The target is ArsD, the arsenical resistance operon trans-acting repressor from Bacillota: MKKMVIFDPAMCCSTGVCGPSVDENLLRVSTVINKLKKKDIVVERHNLANDPKAFVENELINQIIDSEGTEALPITTVDGEVVKKKEYPTNDEFCSFLDIPKAYLDSSKEQSTKKCCCGKGNCC

The starting design is a 68-residue minibinder: SRLMAVKRLLKKVAKSLNKKERQLVKILIQQIERQAKKSERAGIRIIRRMIRNVDLPKKIKRRLLKIL

Backbone model:
Amino acid sequence: MKKMVIFDPAMCCSTGVCGPSVDENLLRVSTVINKLKKKDIVVERHNLANDPKAFVENELINQIIDSEGTEALPITTVDGEVVKKKEYPTNDEFCSFLDIPKAYLDSSKEQSTKKCCCGKGNCC
Amino acid sequence: SRLMAVKRLLKKVAKSLNKKERQLVKILIQQIERQAKKSERAGIRIIRRMIRNVDLPKKIKRRLLKIL
């Protein structure tokens, strides 16, 4: 099984909800990672603010940051090889990078909260 | 500003650090510059967290955190 590691930029808001604004890409990525976890596929994440050591101990990541700066983040690796920089993978890319069926991402039940339910979106 | 004071101390101490520690300092300086353009208060919170989690000598970390 392929091992995916995502190196996140330094941020105070890991879920994509930060004060009055929502980062849809962070929310989408968190949702995908949760769906994969339910299939026993763990995507490892390192946040630069919480775990800067990981960014220098990985020589490939360290080199990219040294040459391109932290604006190269987020960086996604699979089995130690960089597969994407500056942007998180799309849902299709998660599947293709991990060599898994797209159906793994279809079985989530989190898509039905559109009717103003407290604790499921930004209502309350 | 307090973020710029931290940046200046990081540049001063970098000369006495090993290769991995200097790379961590470089990353910290980049983040300080980015945060200073956005919000000093939110930036201080992020940089303080980074300093607490970074593998630098305790004496240096204590000096940096005192400024923040």
């Amino acid at each position: 099984m392929k091992k995916m590691v995502i190196f996140d930029p330094a941020m105070c808001c890991s879920t994509g909800v930060c004060g009055p604004s929502v980062d849809e890409n962070l929310l989408r990525v968190s949702t995908v990672i949760n769906k994969l976890k339910k299939k026993d596929i763990v995507v490892e994440r390192h946040n630069l603010a919480n775990d800067p050591k990981a960014f220098v101990e990985n020589e490939l990541i360290n080199q990219i940051i040294d040459s391109e700066g932290t604006e190269a983040l987020p960086i996604t690796t699979v089995d130690g090889e960089v597969v994407k920089k500056k942007e998180y993978p799309t849902n299709d890319e998660f599947c293709s990078f991990l060599d898994i069926p797209k159906a793994y991402l279809d079985s989530s039940k989190e898509q039905s909260t559109k009717k103003c339910c407290c604790g499921k979106g930004n209502c309350c | 500003s307090r973020l710029m004071a931290v940046k200046r101390l990081l540049k001063k101490v970098a000369k006495s650090l090993n290769k991995k520690e200097r790379q961590l300092v470089k990353i910290l300086i980049q983040q300080i510059e980015r945060q200073a353009k956005k919000s000093e208060r939110a930036g201080i919170r992020i940089i303080r967290r980074m300093i607490r989690n970074v593998d630098l000598p305790k004496k240096i970390k204590r000096r940096l955190l005192k400024i923040l």

The site on the target combines a nonpolar patch (Leu48, Ala49, Pro52, Val56 and Ile65) with polar neighbours that include Asn50, Asn62, Asp66 and Thr70. The binder meets it with helices 2 and 3 and the loop that follows. Below, residues belong to the binder unless marked as the target's. All structures and effects are computed predictions, and real binding may differ.

The first variant combines Gln23Met and Gln30Met in helix 2. Gln23 touches target Val56 and hydrogen-bonds to target Asn62, while Gln30 bonds to the backbone of target Thr70. Predicted binding is about the same, so the starting design remains the parent, which only a stronger variant replaces. Both methionines trade hydrogen bonds for packing, Met23 against target Val56, Asn62 and Asp66, and Met30 against target Gly69 and Thr70.

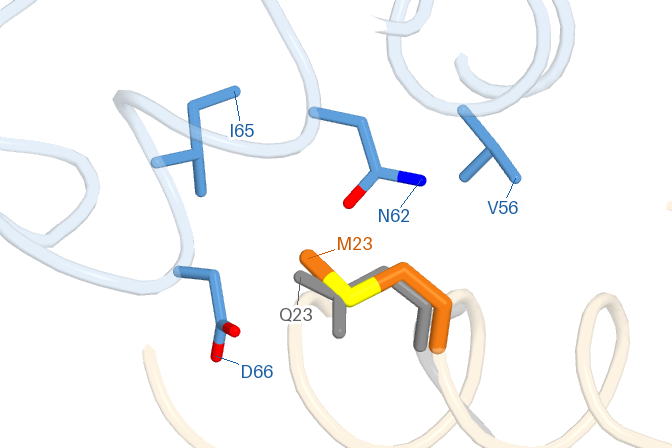
Gln23Met, with the old side chain gray, the new one orange, and target Val56, Asn62, Ile65 and Asp66 blue. Throughout, dashed lines are the polar contacts of just the one model drawn; the text goes by what most predictions agree on, which may be fewer bonds.

Ile27Ala shortens a helix 2 side chain that rests on target Leu48 and Ile65. Predicted binding is weaker. The complex cannot be placed reliably, but alanine is probably too small to cover this nonpolar surface.

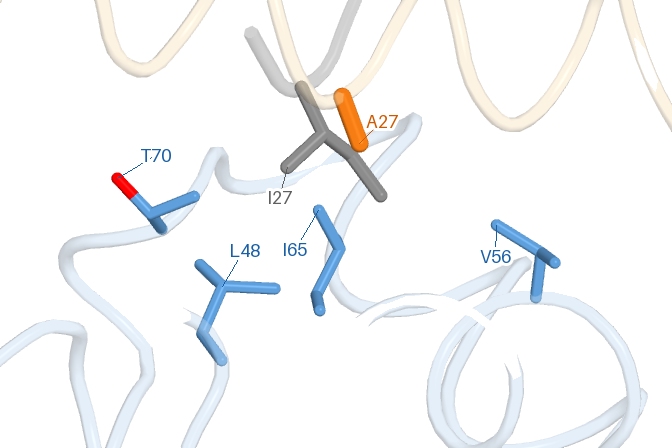
Ile27Ala with target Leu48, Val56, Ile65 and Thr70.

In helix 3, Met50Phe replaces a residue lying against target Leu48 and Ala49. Predicted binding hardly changes. The ring keeps both contacts and adds target Pro52, suggesting room for bulk but little reward for it.

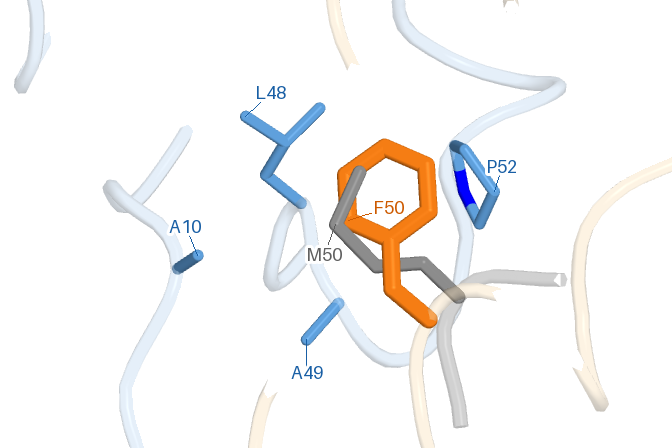
Met50Phe beside target Ala10, Leu48, Ala49 and Pro52.

Leu24Arg and Arg49Gly come together. Leu24 in helix 2 covers target Pro52 and Val56, and Arg49 in helix 3 touches target Ala49 and hydrogen-bonds to target Asn50. Predicted binding is much weaker, with no dependable pose. A charge on the nonpolar patch, a flexible glycine in a helix, or both could be responsible.

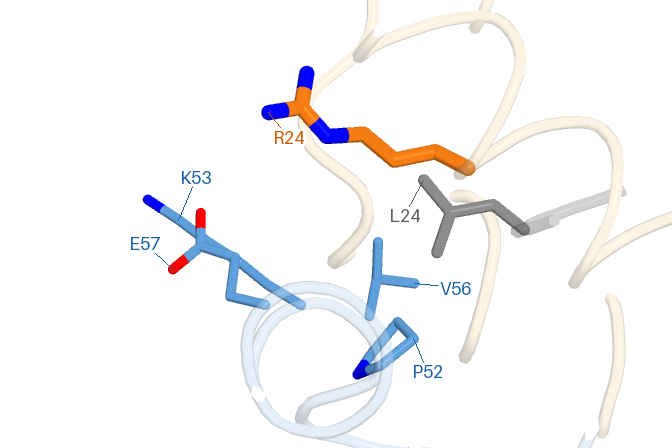
Leu24Arg near target Pro52, Lys53, Val56 and Glu57.

Val54Met lengthens a loop residue touching target Pro52. The result is similar predicted binding. Methionine reaches only the same proline, and Leu24 loses its own contact there.

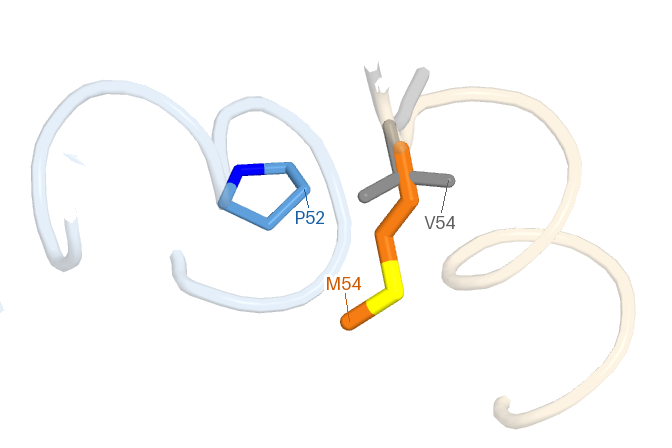
Val54Met beside target Pro52.

Gln30Met, now alone, replaces the glutamine bonded to the backbone of target Thr70. Predicted binding is stronger, and this variant becomes the parent. Met30 lies against target Gly69 and Thr70, and Gln31 gains contact with target Ala10. Nonpolar packing seems worth more here than the hydrogen bond, which implies that Gln23Met cancelled the benefit earlier.

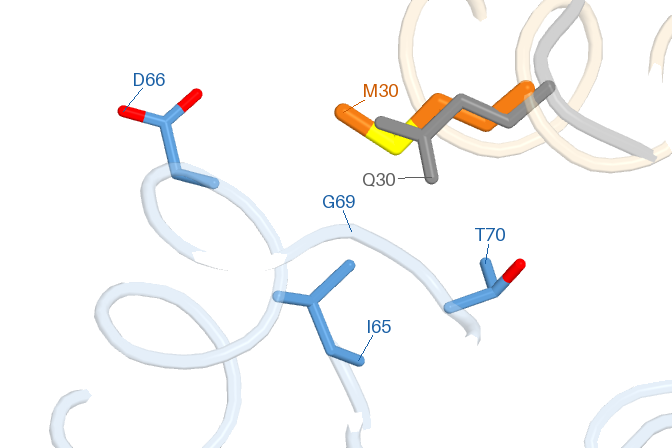
Gln30Met with target Ile65, Asp66, Gly69 and Thr70.

Gln23Met is next paired with Lys26Arg. In this parent Gln23 touches target Val56, and Lys26 forms a salt bridge with target Asp66. The pair weakens predicted binding. Arg26 keeps the bridge and Met23 contacts target Val56 and Asn62, so the contacts offer no clear cause. The first variant casts suspicion on Met23, though neither mutation is isolated here.

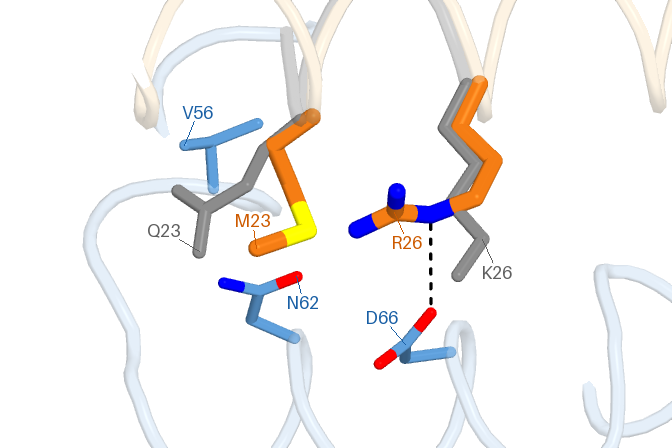
Gln23Met and Lys26Arg facing target Val56, Asn62 and Asp66.

Gln35Phe alters a helix 2 residue that only grazes target Ala10. Predicted binding stays level. The ring is just as peripheral, and nearby shifts, including a salt bridge from Arg34 to target Glu71, bring no net gain.

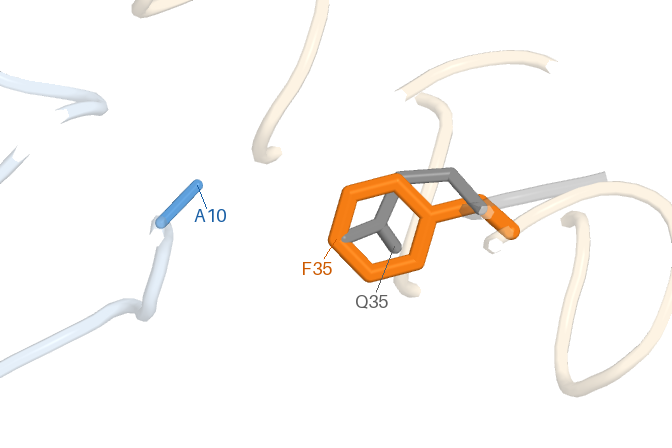
Gln35Phe near target Ala10.

Lys20Glu and Arg34Leu change two more helix 2 positions. Lys20 brushes target Val56, and Arg34 hydrogen-bonds to the backbone of target Thr70. Predicted binding strengthens, and both are carried forward. Leu34 packs against target Glu71, while Glu20 sits near the like charge of target Glu57. The leucine's packing looks the likelier benefit, but the two effects are not separated.

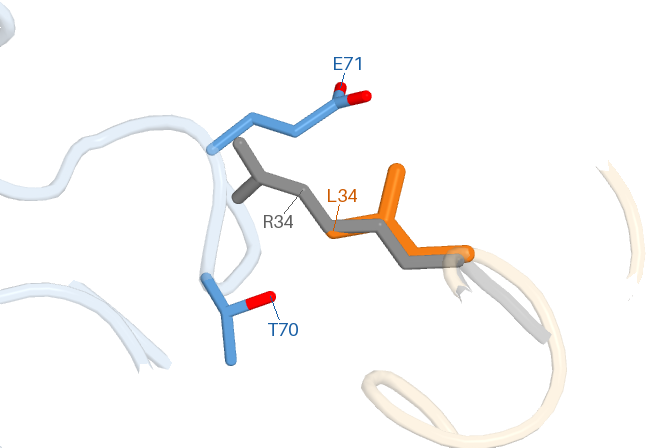
Arg34Leu beside target Thr70 and Glu71.

Met50Ala trims the side chain over target Leu48 and Ala49, while Asp55Gln changes a loop residue that scarcely reaches target Lys53. This variant has much weaker predicted binding and no trustworthy pose. Lost nonpolar coverage would fit the tolerance for phenylalanine at position 50, although removing the aspartate's charge may contribute.

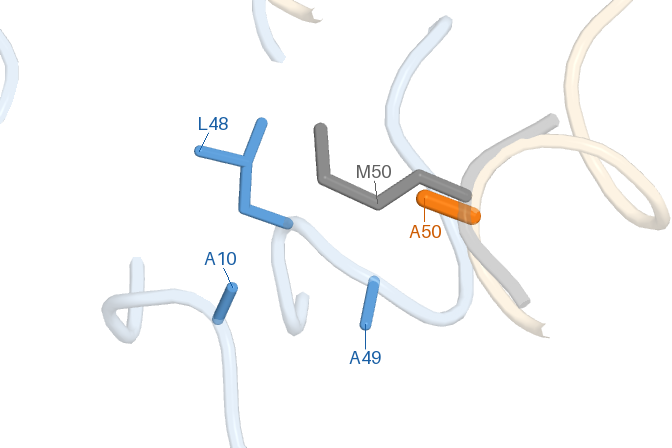
Met50Ala with target Ala10, Leu48 and Ala49.

Ala14Glu accompanies the reversion Met30Gln. Ala14 in helix 1 has no stable target contact, whereas Met30 now touches target Ile65, Gly69 and Thr70. Predicted binding is weaker. Glu14 stays off the interface, Gln30 exchanges that packing for its old backbone bond, and Gln23 loses its bond to target Asn62. This agrees with the earlier preference for methionine at position 30.

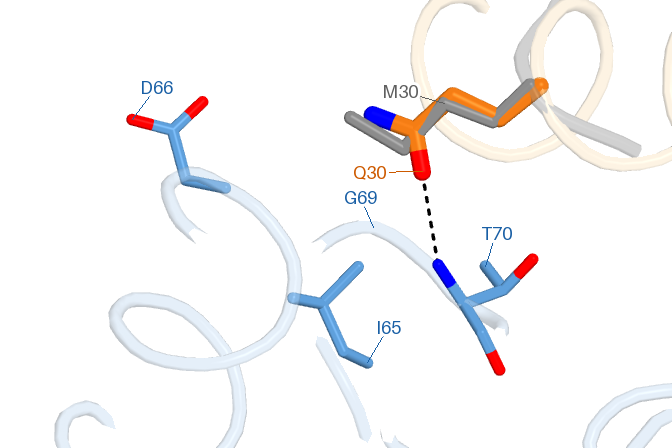
Met30Gln with target Ile65, Asp66, Gly69 and Thr70.

Ile27Leu moves the branch in a side chain touching target Leu48. Little happens to predicted binding. Leu27 reaches target Leu48, Pro52 and Ile65, but Met30 loses target Gly69 and Thr70, and Gln23 its bond to target Asn62. The gains and losses may cancel.

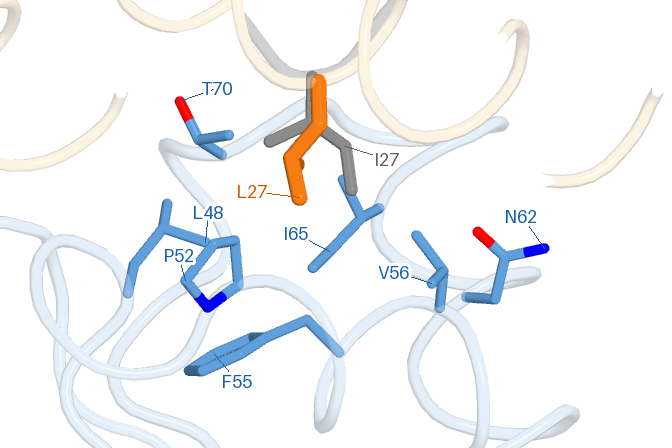
Ile27Leu among target Leu48, Pro52, Phe55, Val56 and Ile65.

Leu24Arg, on its own, replaces the leucine over target Pro52 and Val56. Predicted binding is much weaker, and the pose is again uncertain. This mutation is thus enough for a large loss, probably because the nonpolar patch cannot compensate for burying a charge.

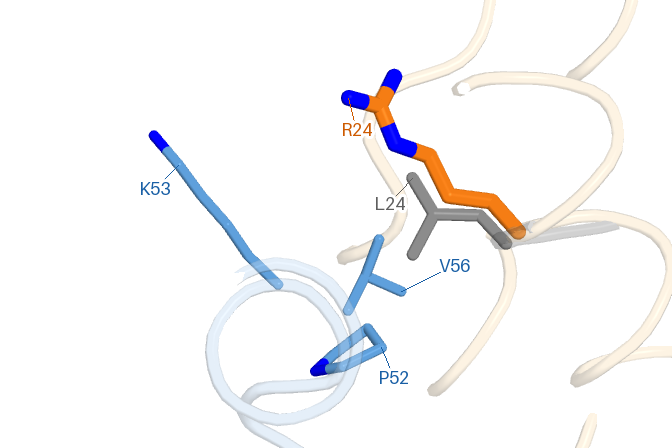
Leu24Arg near target Pro52, Lys53 and Val56.

Leu28Met changes a helix 2 residue with no consistent target contact. Predicted binding is stronger, and Met28 joins the parent. It makes no steady contact either, so the interface does not explain the gain; an effect on the binder's own packing is one possibility.

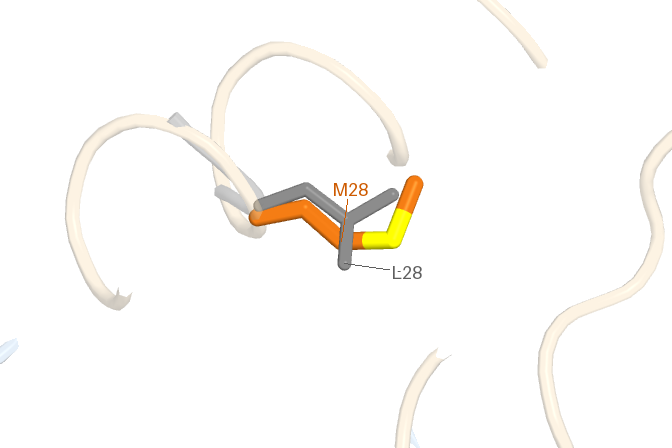
Leu28Met, with no target residue close enough to draw.

Gln23Val replaces a glutamine that now touches target Val56 and Asn62 and hydrogen-bonds to target Asn62 and Asp66. Predicted binding weakens. Valine retains only target Val56, and a new contact between Ile46 and target Met11 does not make up the difference. Position 23 appears to need both reach and a polar tip.

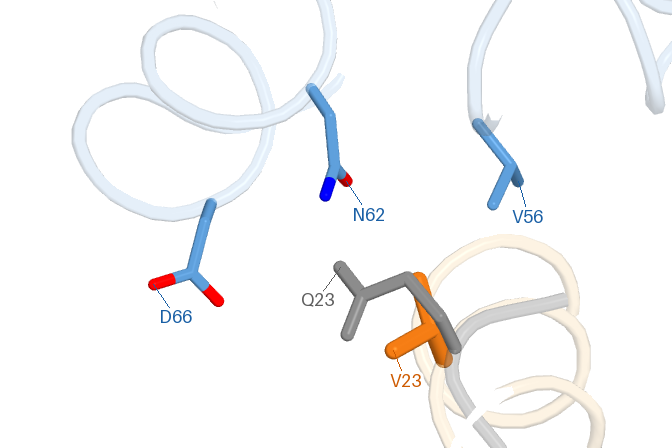
Gln23Val facing target Val56, Asn62 and Asp66.

Ile27Leu returns with Gln31Thr, at helix 2 positions touching target Leu48 and Ala10 respectively. Predicted binding is essentially unchanged. Leu27 shifts to target Val56 and Ile65, Thr31 makes only glancing contacts, and Gln23 loses its bond to target Asn62. Leucine again seems an adequate substitute.

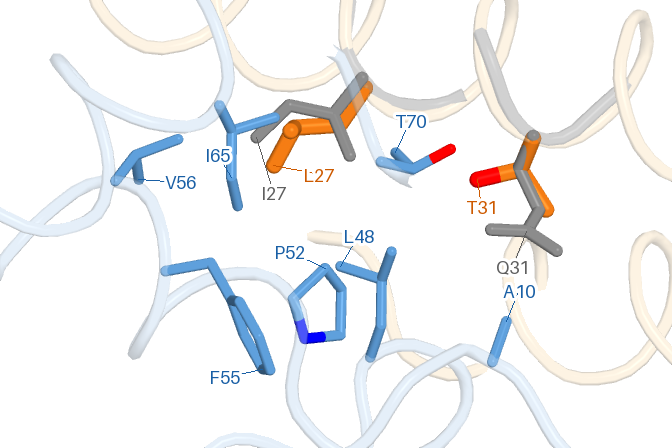
Ile27Leu and Gln31Thr, with the old binder overlaid on the new pose, near target Ala10, Leu48, Val56, Ile65 and Thr70.

Glu20Ser removes the charge near target Glu57, and Asn53Lys replaces a helix 3 residue that touches target Asn50 and hydrogen-bonds to the backbone of target Ala49. Together they make predicted binding much weaker. Ser20 grazes target Val56, while Lys53 lies against target Asn50 and Pro52 without the backbone bond. Losing that bond is a plausible cause, though neither mutation is tested alone.

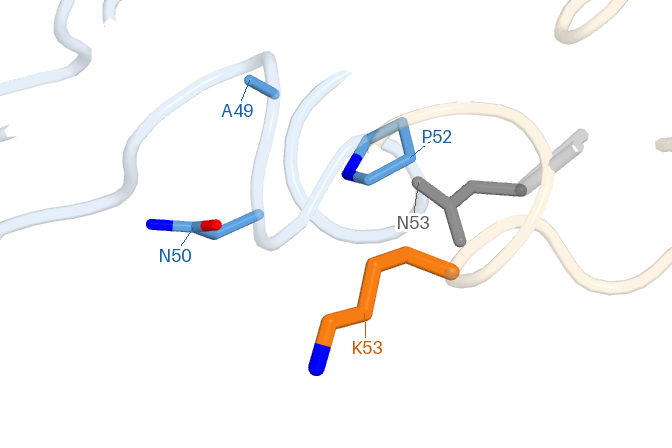
Asn53Lys beside target Ala49, Asn50 and Pro52.

Gln23Arg is combined with Gln31Thr. Gln23 bonds to target Asn62 and Asp66, and Gln31 touches target Ala10. Predicted binding is stronger, and both are kept. Arg23 packs against target Val56 and Asn62, bonds to that valine's backbone and forms a salt bridge with target Glu59. Ile27 gains target Ile65, while Thr31 remains marginal. Arginine's length and charge probably drive the gain, since Gln31Thr brought none in its earlier pairing.

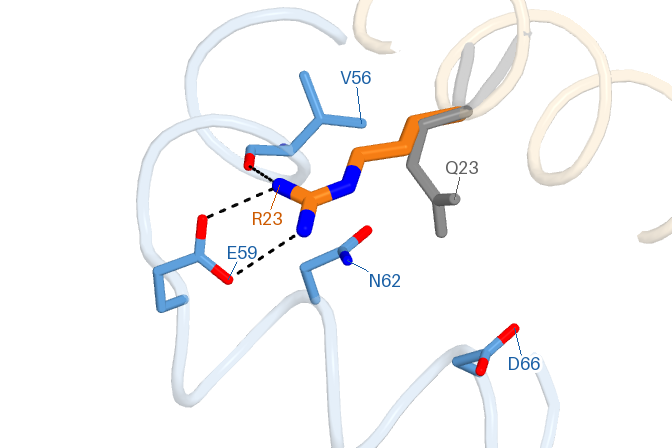
Gln23Arg with target Val56, Glu59, Asn62 and Asp66.

Ala42Arg changes a helix 3 residue with no lasting target contact. Predicted binding is comparable, and the parent stands. The arginine also finds no steady partner on the target.

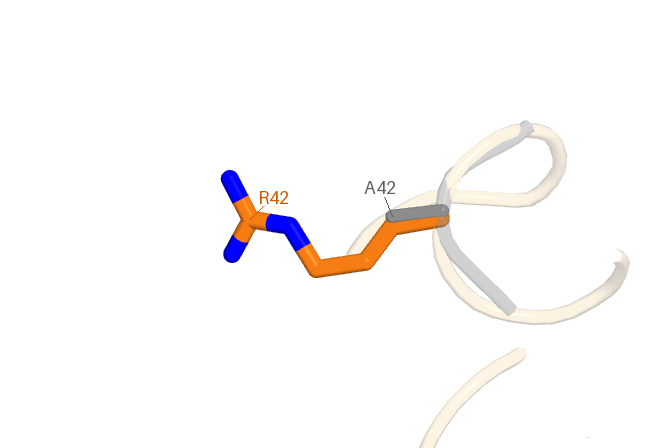
Ala42Arg, with no target residue within drawing range.

The best design carries Lys20Glu, Gln23Arg, Leu28Met, Gln30Met, Gln31Thr and Arg34Leu. Its predicted binding is much stronger than the starting design's, and its interface is modelled with confidence.

Its sequence is: SRLMAVKRLLKKVAKSLNKEERRLVKIMIMTIELQAKKSERAGIRIIRRMIRNVDLPKKIKRRLLKIL

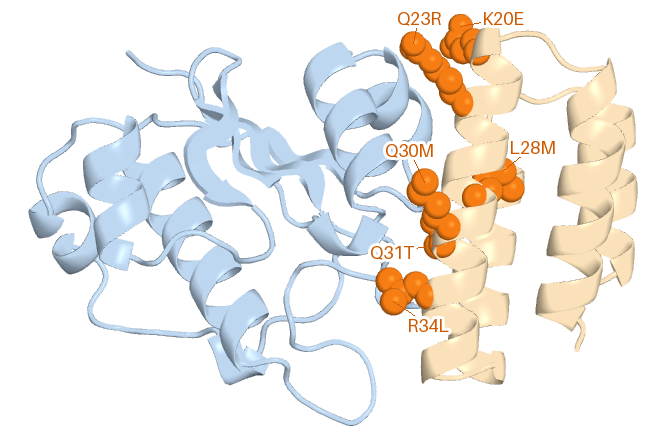
The final complex, with the target pale blue, the binder pale orange and the side chains that differ from the start as orange spheres.

The predictions favor a nonpolar core of Leu24, Ile27 and Met50 over target Leu48, Ala49, Pro52, Val56 and Ile65, with Val54 alongside. Leucine at 27, phenylalanine at 50 and methionine at 54 are tolerated without gain. Methionine is preferred to glutamine at 30, extending the packing toward target Thr70, and Leu34 may continue it to target Glu71. Met28 is favored for reasons the contacts do not reveal.

Around that core, the predictions favor polar side chains with specific partners: Arg23 reaching target Glu59, Lys26 pairing with target Asp66, and Asn53 bonding to the backbone of target Ala49. They argue most directly against arginine at 24, alanine at 27 and valine at 23. Methionine at 23, glycine at 49, alanine at 50 and lysine at 53 are also suspect, though each appears only alongside another mutation.